# Editing a nanobody against acyl-coenzyme A thioesterase 13

The target is acyl-coenzyme A thioesterase 13 from Cucujiformia: MSFGRTASQLNNYVKATKAFEKVLEKVTIISLEDGNCTAEMKVSKEHTNPLGGLHGGFSATLVDSISSFALVSHKNGAIPSVSVDIHITYLKGAKLDDEITIDARTIKTGKSLAFLEVLIKNKSTGELLVKGNHTKFFMHNI

The starting binder is this nanobody: QVQLVESGGGLVQAEGSLRLSCLVSGDLTNVFSIGWYRQAPGKQREFVARIVSDVLDLYADSVRGRFTISKDNSKKTLYLQMGSLQPEDTAVYYCRLVKLQSYWGQGTQVTVSS

Computed backbone of the complex, before any changes:
Amino acid sequence: MSFGRTASQLNNYVKATKAFEKVLEKVTIISLEDGNCTAEMKVSKEHTNPLGGLHGGFSATLVDSISSFALVSHKNGAIPSVSVDIHITYLKGAKLDDEITIDARTIKTGKSLAFLEVLIKNKSTGELLVKGNHTKFFMHNI
Amino acid sequence: QVQLVESGGGLVQAEGSLRLSCLVSGDLTNVFSIGWYRQAPGKQREFVARIVSDVLDLYADSVRGRFTISKDNSKKTLYLQMGSLQPEDTAVYYCRLVKLQSYWGQGTQVTVSS
């Protein structure tokens, strides 16, 4: 087993869930710890837009979900949170059968807000495909 | 309302083991996480381990591999199995349950002697 225990638990969750995260069932979580999450995926037909490229909405879903997993693993991420904004920059496309990496990091946590960054890259070339920024609000005593 | 009662703290020699328990009562619907924190004298309270959404077991770097978090839903009890204890693990250990707000136990003292 090459994955950490927590990464394995998350992989099992996304494959078994009936919630929206089911769309991530072909994503493999490689590591999840200390406010960071790394994942990989091979682009399959269901991830493509009508032109055969990686769907921008699916890329945004990767930014949203993978950074949220990263935050949950941060020492300060034990509190439920909701998104304030997600900003996505689409730099280059990916095609069917391309392998991509998704690297999410918790940049900063304050009392009320968390700031997350996601880089999606082509696995074989290292070329940056998508850059995301995600701001979340901690739902303390709401 | 949710109430948390820790037990199982005490004095133990280095390299020893100890199991902490946290009995949970009250409204347990929609729990986001349940876990353990600790506070050593003169230090900030720090995260030790937690279970998120009954799916993910998370650990601080300093305890990974030595501590195991678990729970028994039928007994409404959260556990922390602590192994290979070191003097640096000396602290008051707190149980925390998070829904829309956080609930804390009273704490249980763990003292690891050399």
């Amino acid at each position: 087993m090459s994955f950490g225990r927590t990464a394995s638990q998350l992989n099992n969750y996304v494959k078994a869930t009936k919630a929206f995260e089911k769309v991530l069932e072909k994503v493999t979580i490689i590591s999840l710890e200390d406010g960071n999450c790394t994942a990989e995926m091979k682009v399959s037909k269901e991830h493509t837009n009508p032109l055969g490229g990686l769907h921008g909405g699916f890329s945004a879903t990767l930014v949203d979900s993978i950074s949220s997993f990263a935050l949950v693993s941060h020492k300060n991420g034990a509190i439920p949170s909701v998104s304030v904004d997600i900003h996505i920059t689409y730099l280059k496309g990916a095609k069917l059968d391309d392998e991509i990496t998704i690297d999410a990091r918790t940049i900063k946590t304050g009392k009320s807000l968390a700031f997350l960054e996601v880089l999606i890259k082509n696995k074989s070339t290292g070329e940056l495909l998508v850059k995301g920024n995600h701001t979340k609000f901690f739902m303390h005593n709401i | 309302q949710v109430q948390l009662v820790e037990s199982g703290g005490g004095l133990v020699q280095a390299e020893g083991s100890l199991r902490l328990s946290c009995l949970v009562s009250g409204d347990l619907t929609n729990v986001f996480s349940i876990g353990w924190y600790r506070q050593a004298p003169g230090k900030q309270r720090e995260f030790v381990a937690r279970i998120v959404s009954d799916v993910l077991d998370l650990y601080a770097d300093s305890v990974r591999g030595r501590f195991t978090i678990s729970k028994d839903n039928s007994k409404k009890t959260l556990y922390l199995q602590m192994g290979s204890l070191q003097p640096e693990d000396t602290a008051v250990y707190y149980c925390r349950l998070v829904k829309l707000q956080s609930y804390w136990g009273q704490g249980t003292q763990v003292t690891v002697s050399s």

Residues are numbered sequentially along each chain, not by an antibody scheme. Every structure and outcome here is computed, and none is measured.

The starting site spans helical target residues (T6, Q9, L10, Y13, V72 and S73) and a loop (H74, K75 and A78 to P80). The binder's CDR2 covers the helical part, while its F32 and S33 in CDR1 and R50 in CDR2 meet the loop. Each round edits the parent sequence, meaning the best design so far.

## Round 1

Q: Is the D57T+L58F variant predicted to bind worse than the parent sequence?

A: No, they're comparable. In CDR2, T57 keeps the aspartate's backbone hydrogen bonds to target T6 and Q9 and its side-chain bond to Q9, but nestles less closely against Q9. F58 covers target T6, V72 and S73 as leucine does, and its larger ring also reaches target L32. That brings no net gain, so the starting design remains the parent sequence.

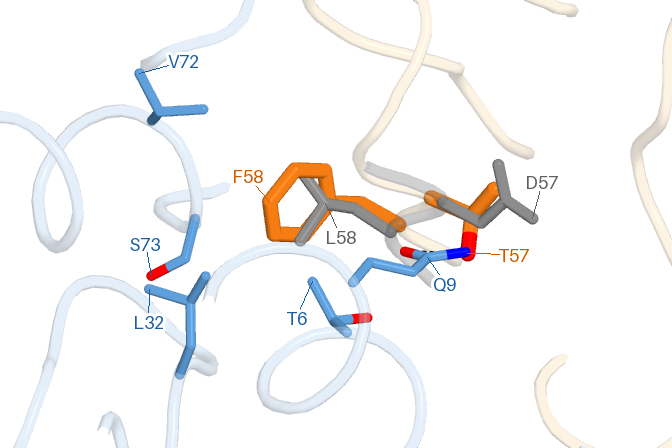
D57T+L58F beside target T6, Q9, L32, V72 and S73, with old side chains gray, new ones orange and target residues blue. These views use one predicted model apiece and draw its polar contacts as dashes; only those that persist from model to model count as bonds in the text.

## Round 2

Q: Does D57T+L58F+R96S improve predicted binding?

A: Yes, it goes up. T57 hydrogen-bonds to and rests against target Q9, and F58 again reaches target L32. In CDR3, R96 only grazes target A78 and I79, and S96 makes no lasting contact.

R96S is the only difference from round 1, so it earns the gain in this background. Removing a long, charged side chain near a nonpolar patch may help, though no new contact at 96 explains the result. All three edits enter the parent sequence.

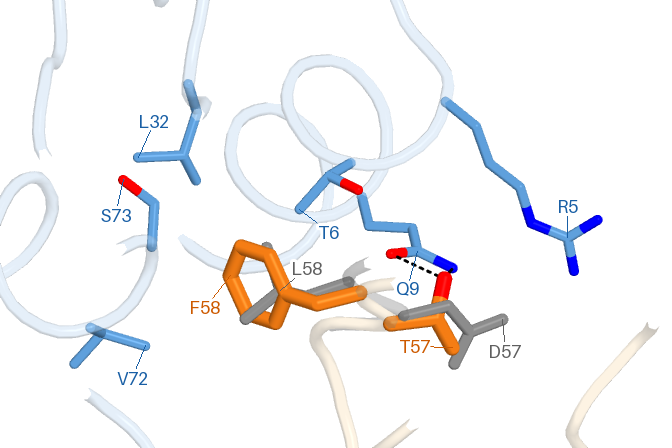
D57T+L58F with target R5, T6, Q9, L32, V72 and S73.

## Round 3

Q: Does S33D+F58D make the binder less effective in the model?

A: Yes, far less effective, and no reliable complex emerges. In the parent sequence, binder S33 hydrogen-bonds to the backbone of target A78, and F58 lies on a largely nonpolar patch. Aspartate is costly to bury without a positive partner, so either edit could be responsible. Neither is kept.

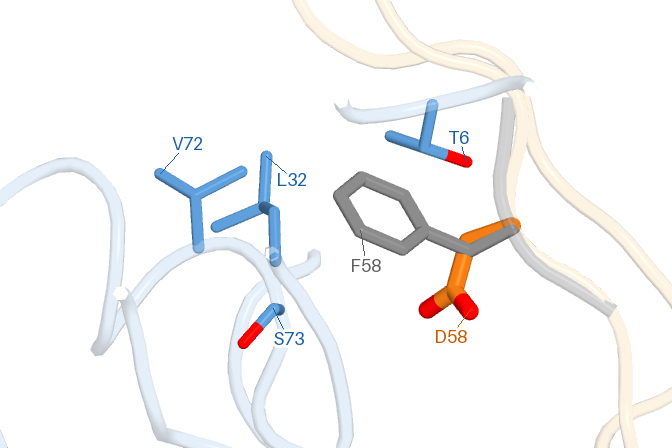
F58D laid onto the earlier design's pose, near target T6, L32, V72 and S73.

## Round 4

Q: Would you expect R50Y+Q101G to give a stronger or weaker binder?

A: Much weaker, with no trustworthy placement on the target. Binder R50 hydrogen-bonds to the backbone of target V72 and H74 and leans on A78, a job suited to arginine's reach and multiple donors. Q101 in CDR3 only brushes target N141, though glycine could loosen that CDR. This round cannot separate the effects, and the parent sequence stands.

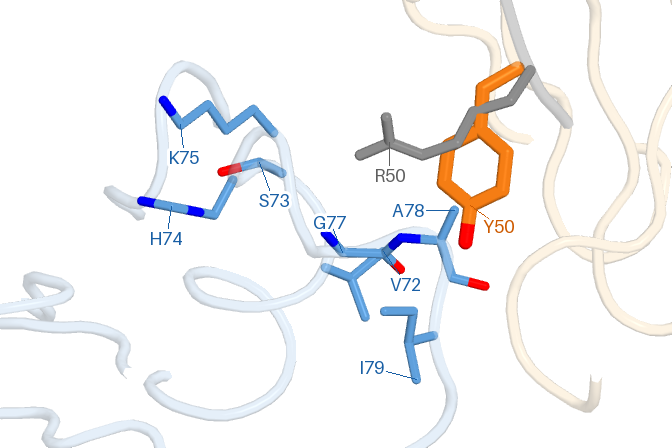
R50Y overlaid on the earlier pose, beside target V72, H74, K75 and A78.

## Round 5

Q: Does T57D hurt or help modelled binding?

A: It hurts. Restoring aspartate keeps the hydrogen bonds to target T6 and Q9 and adds a salt bridge to target R5, but gives up threonine's close fit against Q9. Binder R50 also shifts a hydrogen bond from target V72 to K75. An exposed salt bridge may be worth too little to offset these changes. T57 stays.

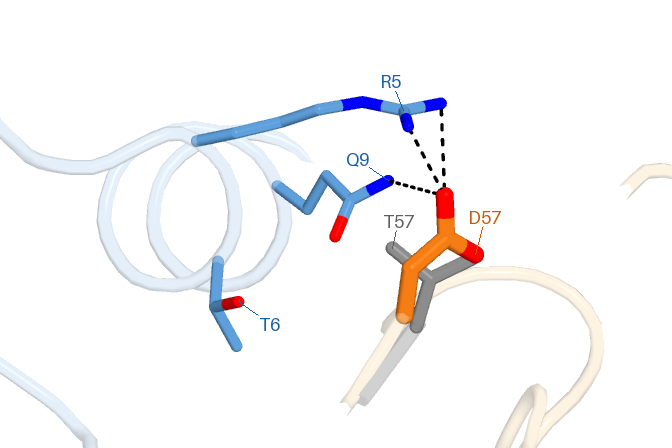
T57D with target R5, T6 and Q9.

## Round 6

Q: Is T57Q+L100W a worse predicted binder than the parent sequence?

A: Yes, far worse. Q57 keeps the backbone bonds but trades threonine's side-chain contacts with target Q9 for a hydrogen bond to target R5. In CDR3, L100 sits against target M139 and forms a backbone-to-backbone hydrogen bond with N141. W100 merely skims target M139 to I142, perhaps because it is too bulky to settle there. Both edits are dropped.

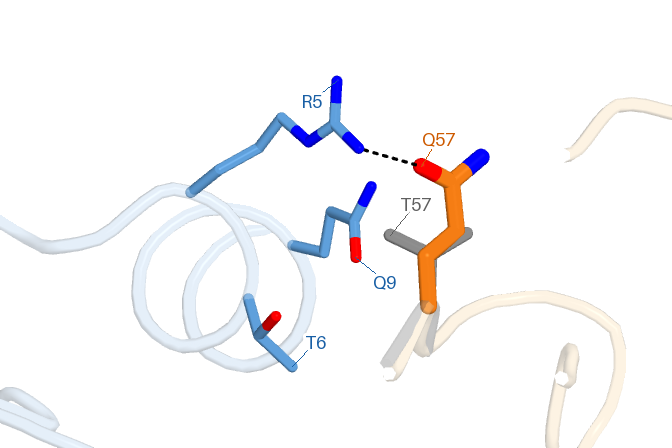
T57Q beside target R5, T6 and Q9.

## Round 7

Q: Does T57Q alone raise predicted binding?

A: No, it falls. The longer side chain again reaches target R5 and loses threonine's side-chain hydrogen bond and snug fit with Q9. Together with round 5, this suggests that reaching R5 is no substitute for a compact, neutral residue beside Q9. The loss is smaller than in round 6, which points to an added cost from L100W there. The parent sequence is unchanged.

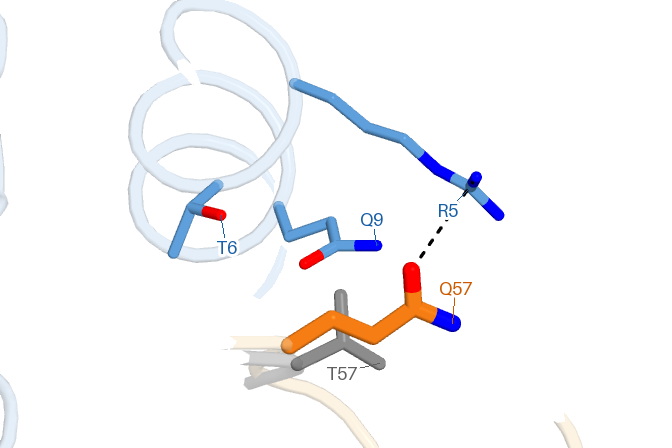
The single edit T57Q with target R5, T6 and Q9.

## Round 8

Q: Is S33T+Q101R expected to make the binder less effective?

A: No, more effective. Like serine, binder T33 touches target A78 and hydrogen-bonds to its backbone. R101, like glutamine, only brushes target N141. Threonine's methyl group might steady CDR1, but the unchanged contacts do not explain the gain, and neither edit can be credited alone. Both join the parent sequence.

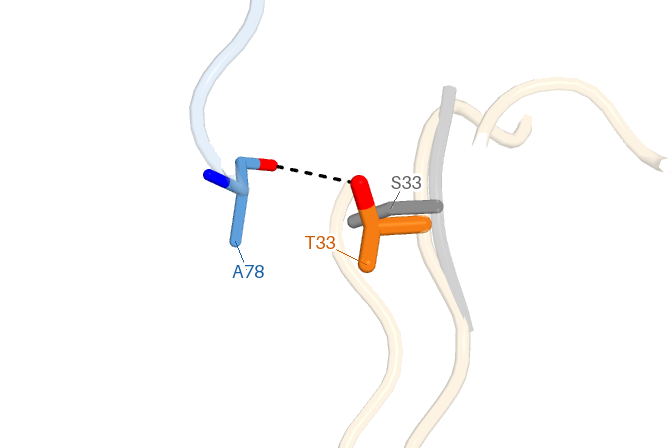
S33T next to target A78.

## Round 9

Q: With F32L+L56Q+T57Q, is the predicted binder stronger or weaker?

A: Much weaker, and the model finds no convincing way to dock it. In the parent sequence, binder F32 covers target A78, I79 and P80, while L56 fits against target T6, Q9 and L10. The edits shrink the first hydrophobic contact, make the second polar and repeat the unfavorable T57Q. Their shares of the loss are unknown, and none is kept.

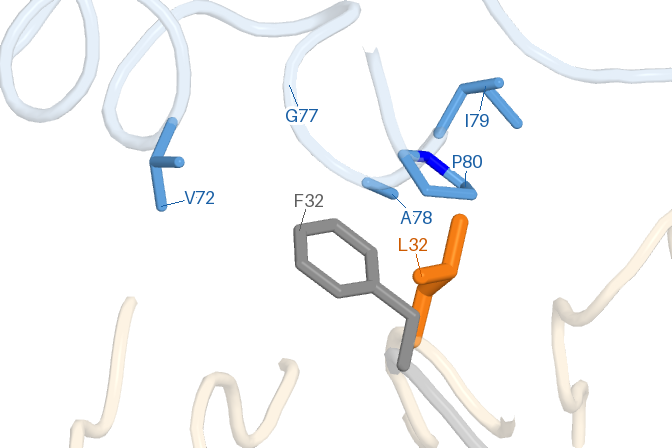
F32L placed on the earlier design's pose, near target A78, I79 and P80.

## Round 10

Q: Does R50Y+L56S+F58D hurt or help in the prediction?

A: It hurts badly, leaving no dependable binding arrangement. All three edits fall in CDR2. They replace the arginine that bonds to the target backbone, put a small polar residue beside target L10, and put a charge where the ring meets target T6, V72 and S73. Losing so much nonpolar surface is a plausible cause, but no edit is isolated. The parent sequence stands.

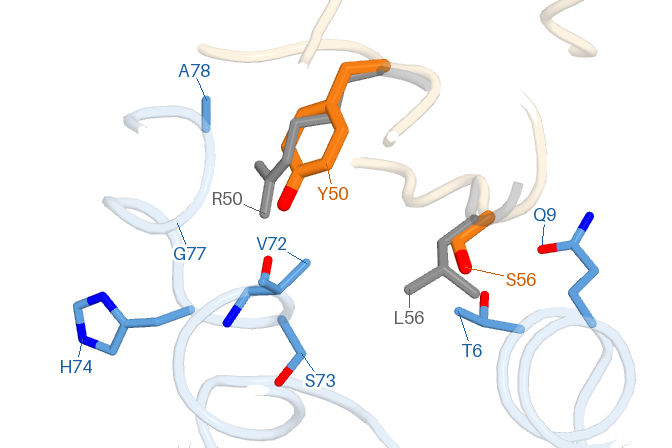
R50Y+L56S laid onto the earlier pose, with target T6, Q9, V72, H74 and A78.

## Round 11

Q: Is F32L+L56V worse than the parent sequence at modelled binding?

A: Yes, far worse, with the binder's placement left uncertain. Both new residues are hydrophobic but smaller. Binder L32 offers less surface to target A78, I79 and P80, and V56 has less reach toward target L10. Size and shape therefore seem to matter at one or both positions. The edits are discarded.

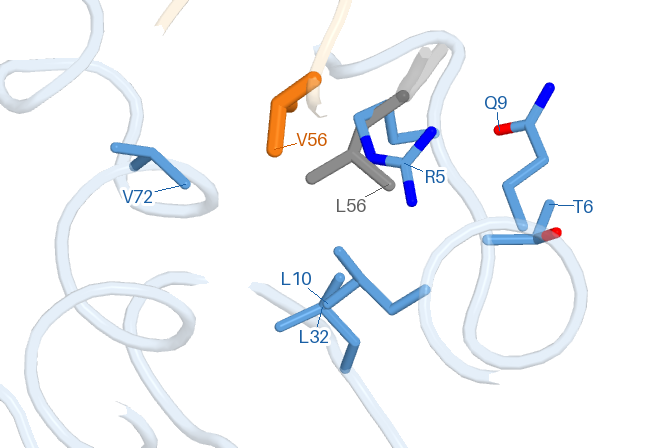
L56V among target residues including T6, Q9 and L10.

## Round 12

Q: Does R50Y by itself make predicted binding better?

A: No, it becomes much worse. Tyrosine still hydrogen-bonds to the backbone of target V72 and H74 and still touches A78. Nearby, however, binder T33 loses its close fit with target A78, and binder V52 loses its fit with target V72. The rigid ring may hold these neighbors away, where flexible arginine accommodates them. This edit could also account for much of the loss in rounds 4 and 10. R50 stays.

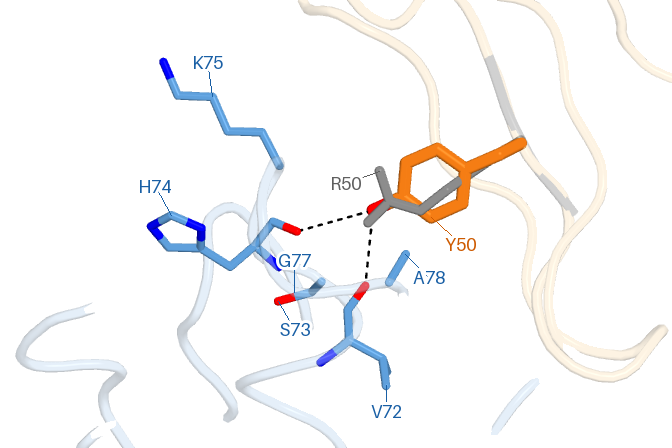
R50Y beside target V72, H74, K75 and A78.

## Round 13

Q: Does K99R make the binder less effective in the model?

A: Yes, far less effective. Lysine and arginine at this CDR3 position are both positive, and both only graze target P80. Elsewhere, binder V55 loses its close contact with target Q9. These small differences do not explain so large a drop. K99 stays.

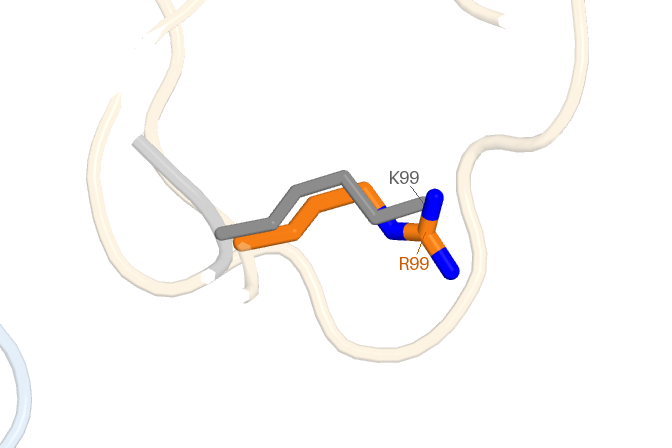
K99R, with no target residue close enough to be drawn.

## Round 14

Q: Would you expect a stronger or weaker binder from K99H+L100F?

A: Much weaker. Binder H99 remains at the fringe of target P80. F100 loses leucine's fit against target M139 and the backbone hydrogen bond to N141, touching both only lightly. This resembles W100 and suggests that rings fit poorly here, but round 13 shows that position 99 is sensitive too. Neither edit is carried forward.

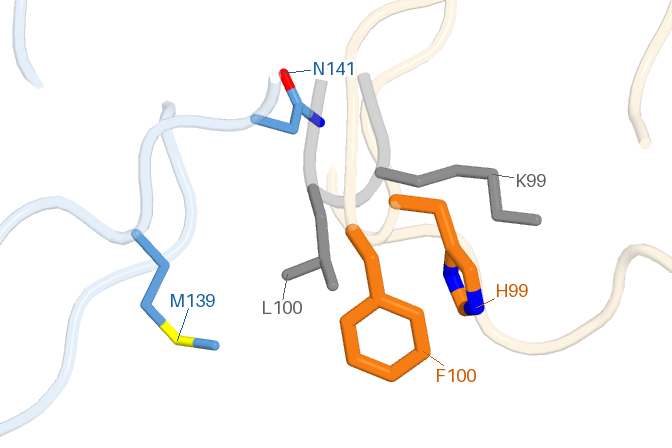
K99H+L100F with target M139 and N141.

## Round 15

Q: Does S53R hurt or help predicted binding?

A: It helps. Serine at this CDR2 position has no lasting contact with the target, whereas arginine reaches target E21 and forms a salt bridge. Binder R50 loses its hydrogen bond to target V72, and binder V55 loses its contacts with target Q9 and Y13. The new charge pair appears to outweigh those losses, and S53R enters the parent sequence.

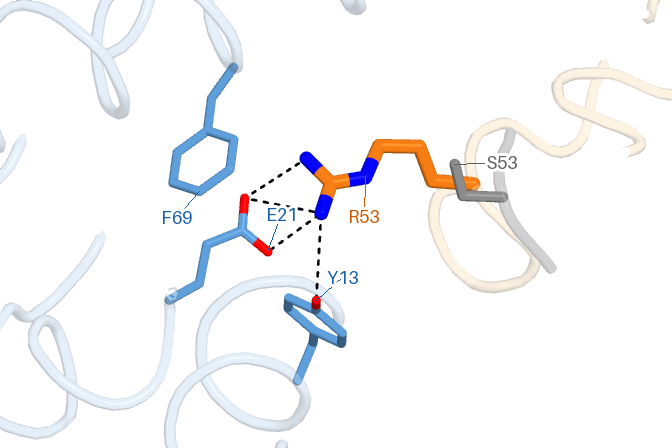
S53R with target Y13, E21 and F69.

## Round 16

Q: Is T33S+T57D+R101T predicted to bind worse than the parent sequence?

A: Yes, far worse. Binder S33 now only grazes target A78, without threonine's hydrogen bond, and T101 loses arginine's faint contact with target N141. D57 keeps its contacts with target T6 and Q9 and adds the salt bridge to R5.

Elsewhere, binder V98 gains contact with target P80, but binder V52 leaves target V72, and binder D61 comes near the like charge of target D34. The loss is consistent with rounds 5 and 8, though it cannot be assigned to one edit. The parent sequence stands.

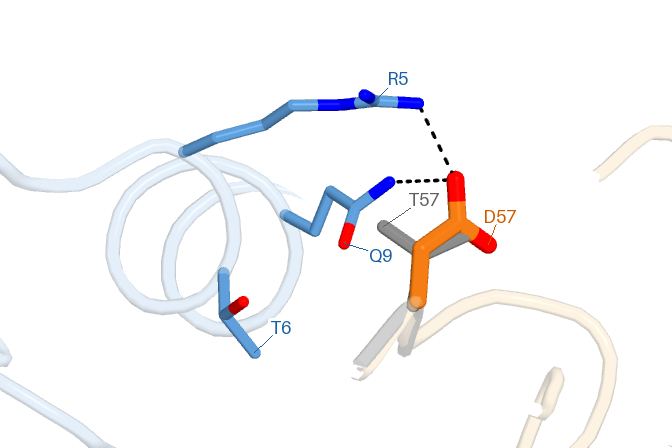
T57D near target R5, T6 and Q9.

## Round 17

Q: Does L56H improve modelled binding?

A: No, it falls sharply, and no credible complex forms. Binder L56 fits against target T6, Q9 and L10, and histidine substitutes a flat, polar ring for its branched hydrocarbon. Every variant that replaces this leucine fares badly, and this one isolates the position. The spot seems to need both leucine's shape and its nonpolar character, so L56 stays.

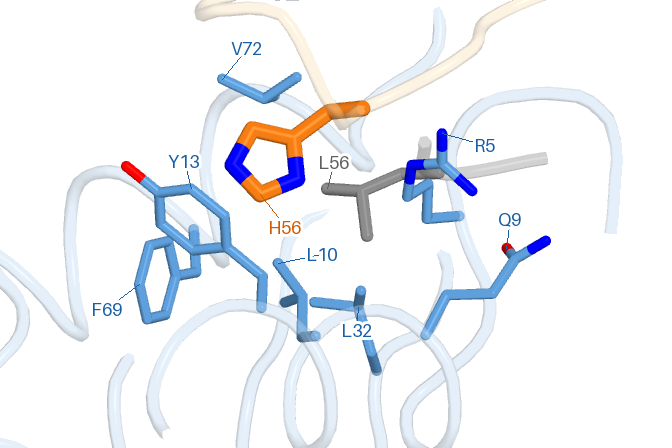
L56H among target residues including Q9, L10, Y13 and V72.

## The resulting design

The best design is the one from round 15, which carries S33T+S53R+D57T+L58F+R96S+Q101R. It is predicted to bind far better than the start, and its interface is modelled with confidence.

Its sequence is: QVQLVESGGGLVQAEGSLRLSCLVSGDLTNVFTIGWYRQAPGKQREFVARIVRDVLTFYADSVRGRFTISKDNSKKTLYLQMGSLQPEDTAVYYCSLVKLRSYWGQGTQVTVSS

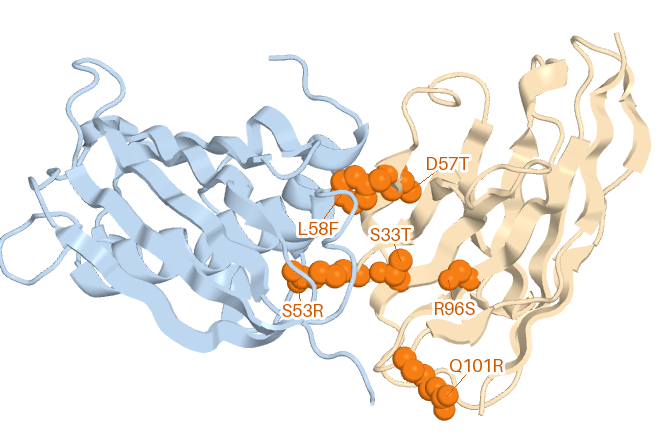
The whole final complex, with the target pale blue, the binder pale orange and side chains that differ from the start as orange spheres.

## What this target wants

The predictions favor a well-fitted CDR2. That means leucine at binder position 56 against target T6, Q9 and L10, compact threonine at 57 beside Q9, and arginine at 53 to pair with target E21. Binder V52 and F58 supply nonpolar cover around target V72, although phenylalanine is not shown to beat leucine at 58.

At the target's A78 to P80 loop, the favored design has aromatic F32, a small hydroxyl side chain at 33 and flexible R50. In CDR3, it has a small residue at 96, lysine at 99 and leucine at 100 against target M139 and N141. T33 and R101 are supported only as a pair.

The predictions argue against tyrosine at 50, histidine at 56, arginine at 99, and trading T57 for a contact with target R5. Combined edits also warn, less directly, against shrinking 32 or 56, placing aspartate at 33 or 58, and putting a ring at 100.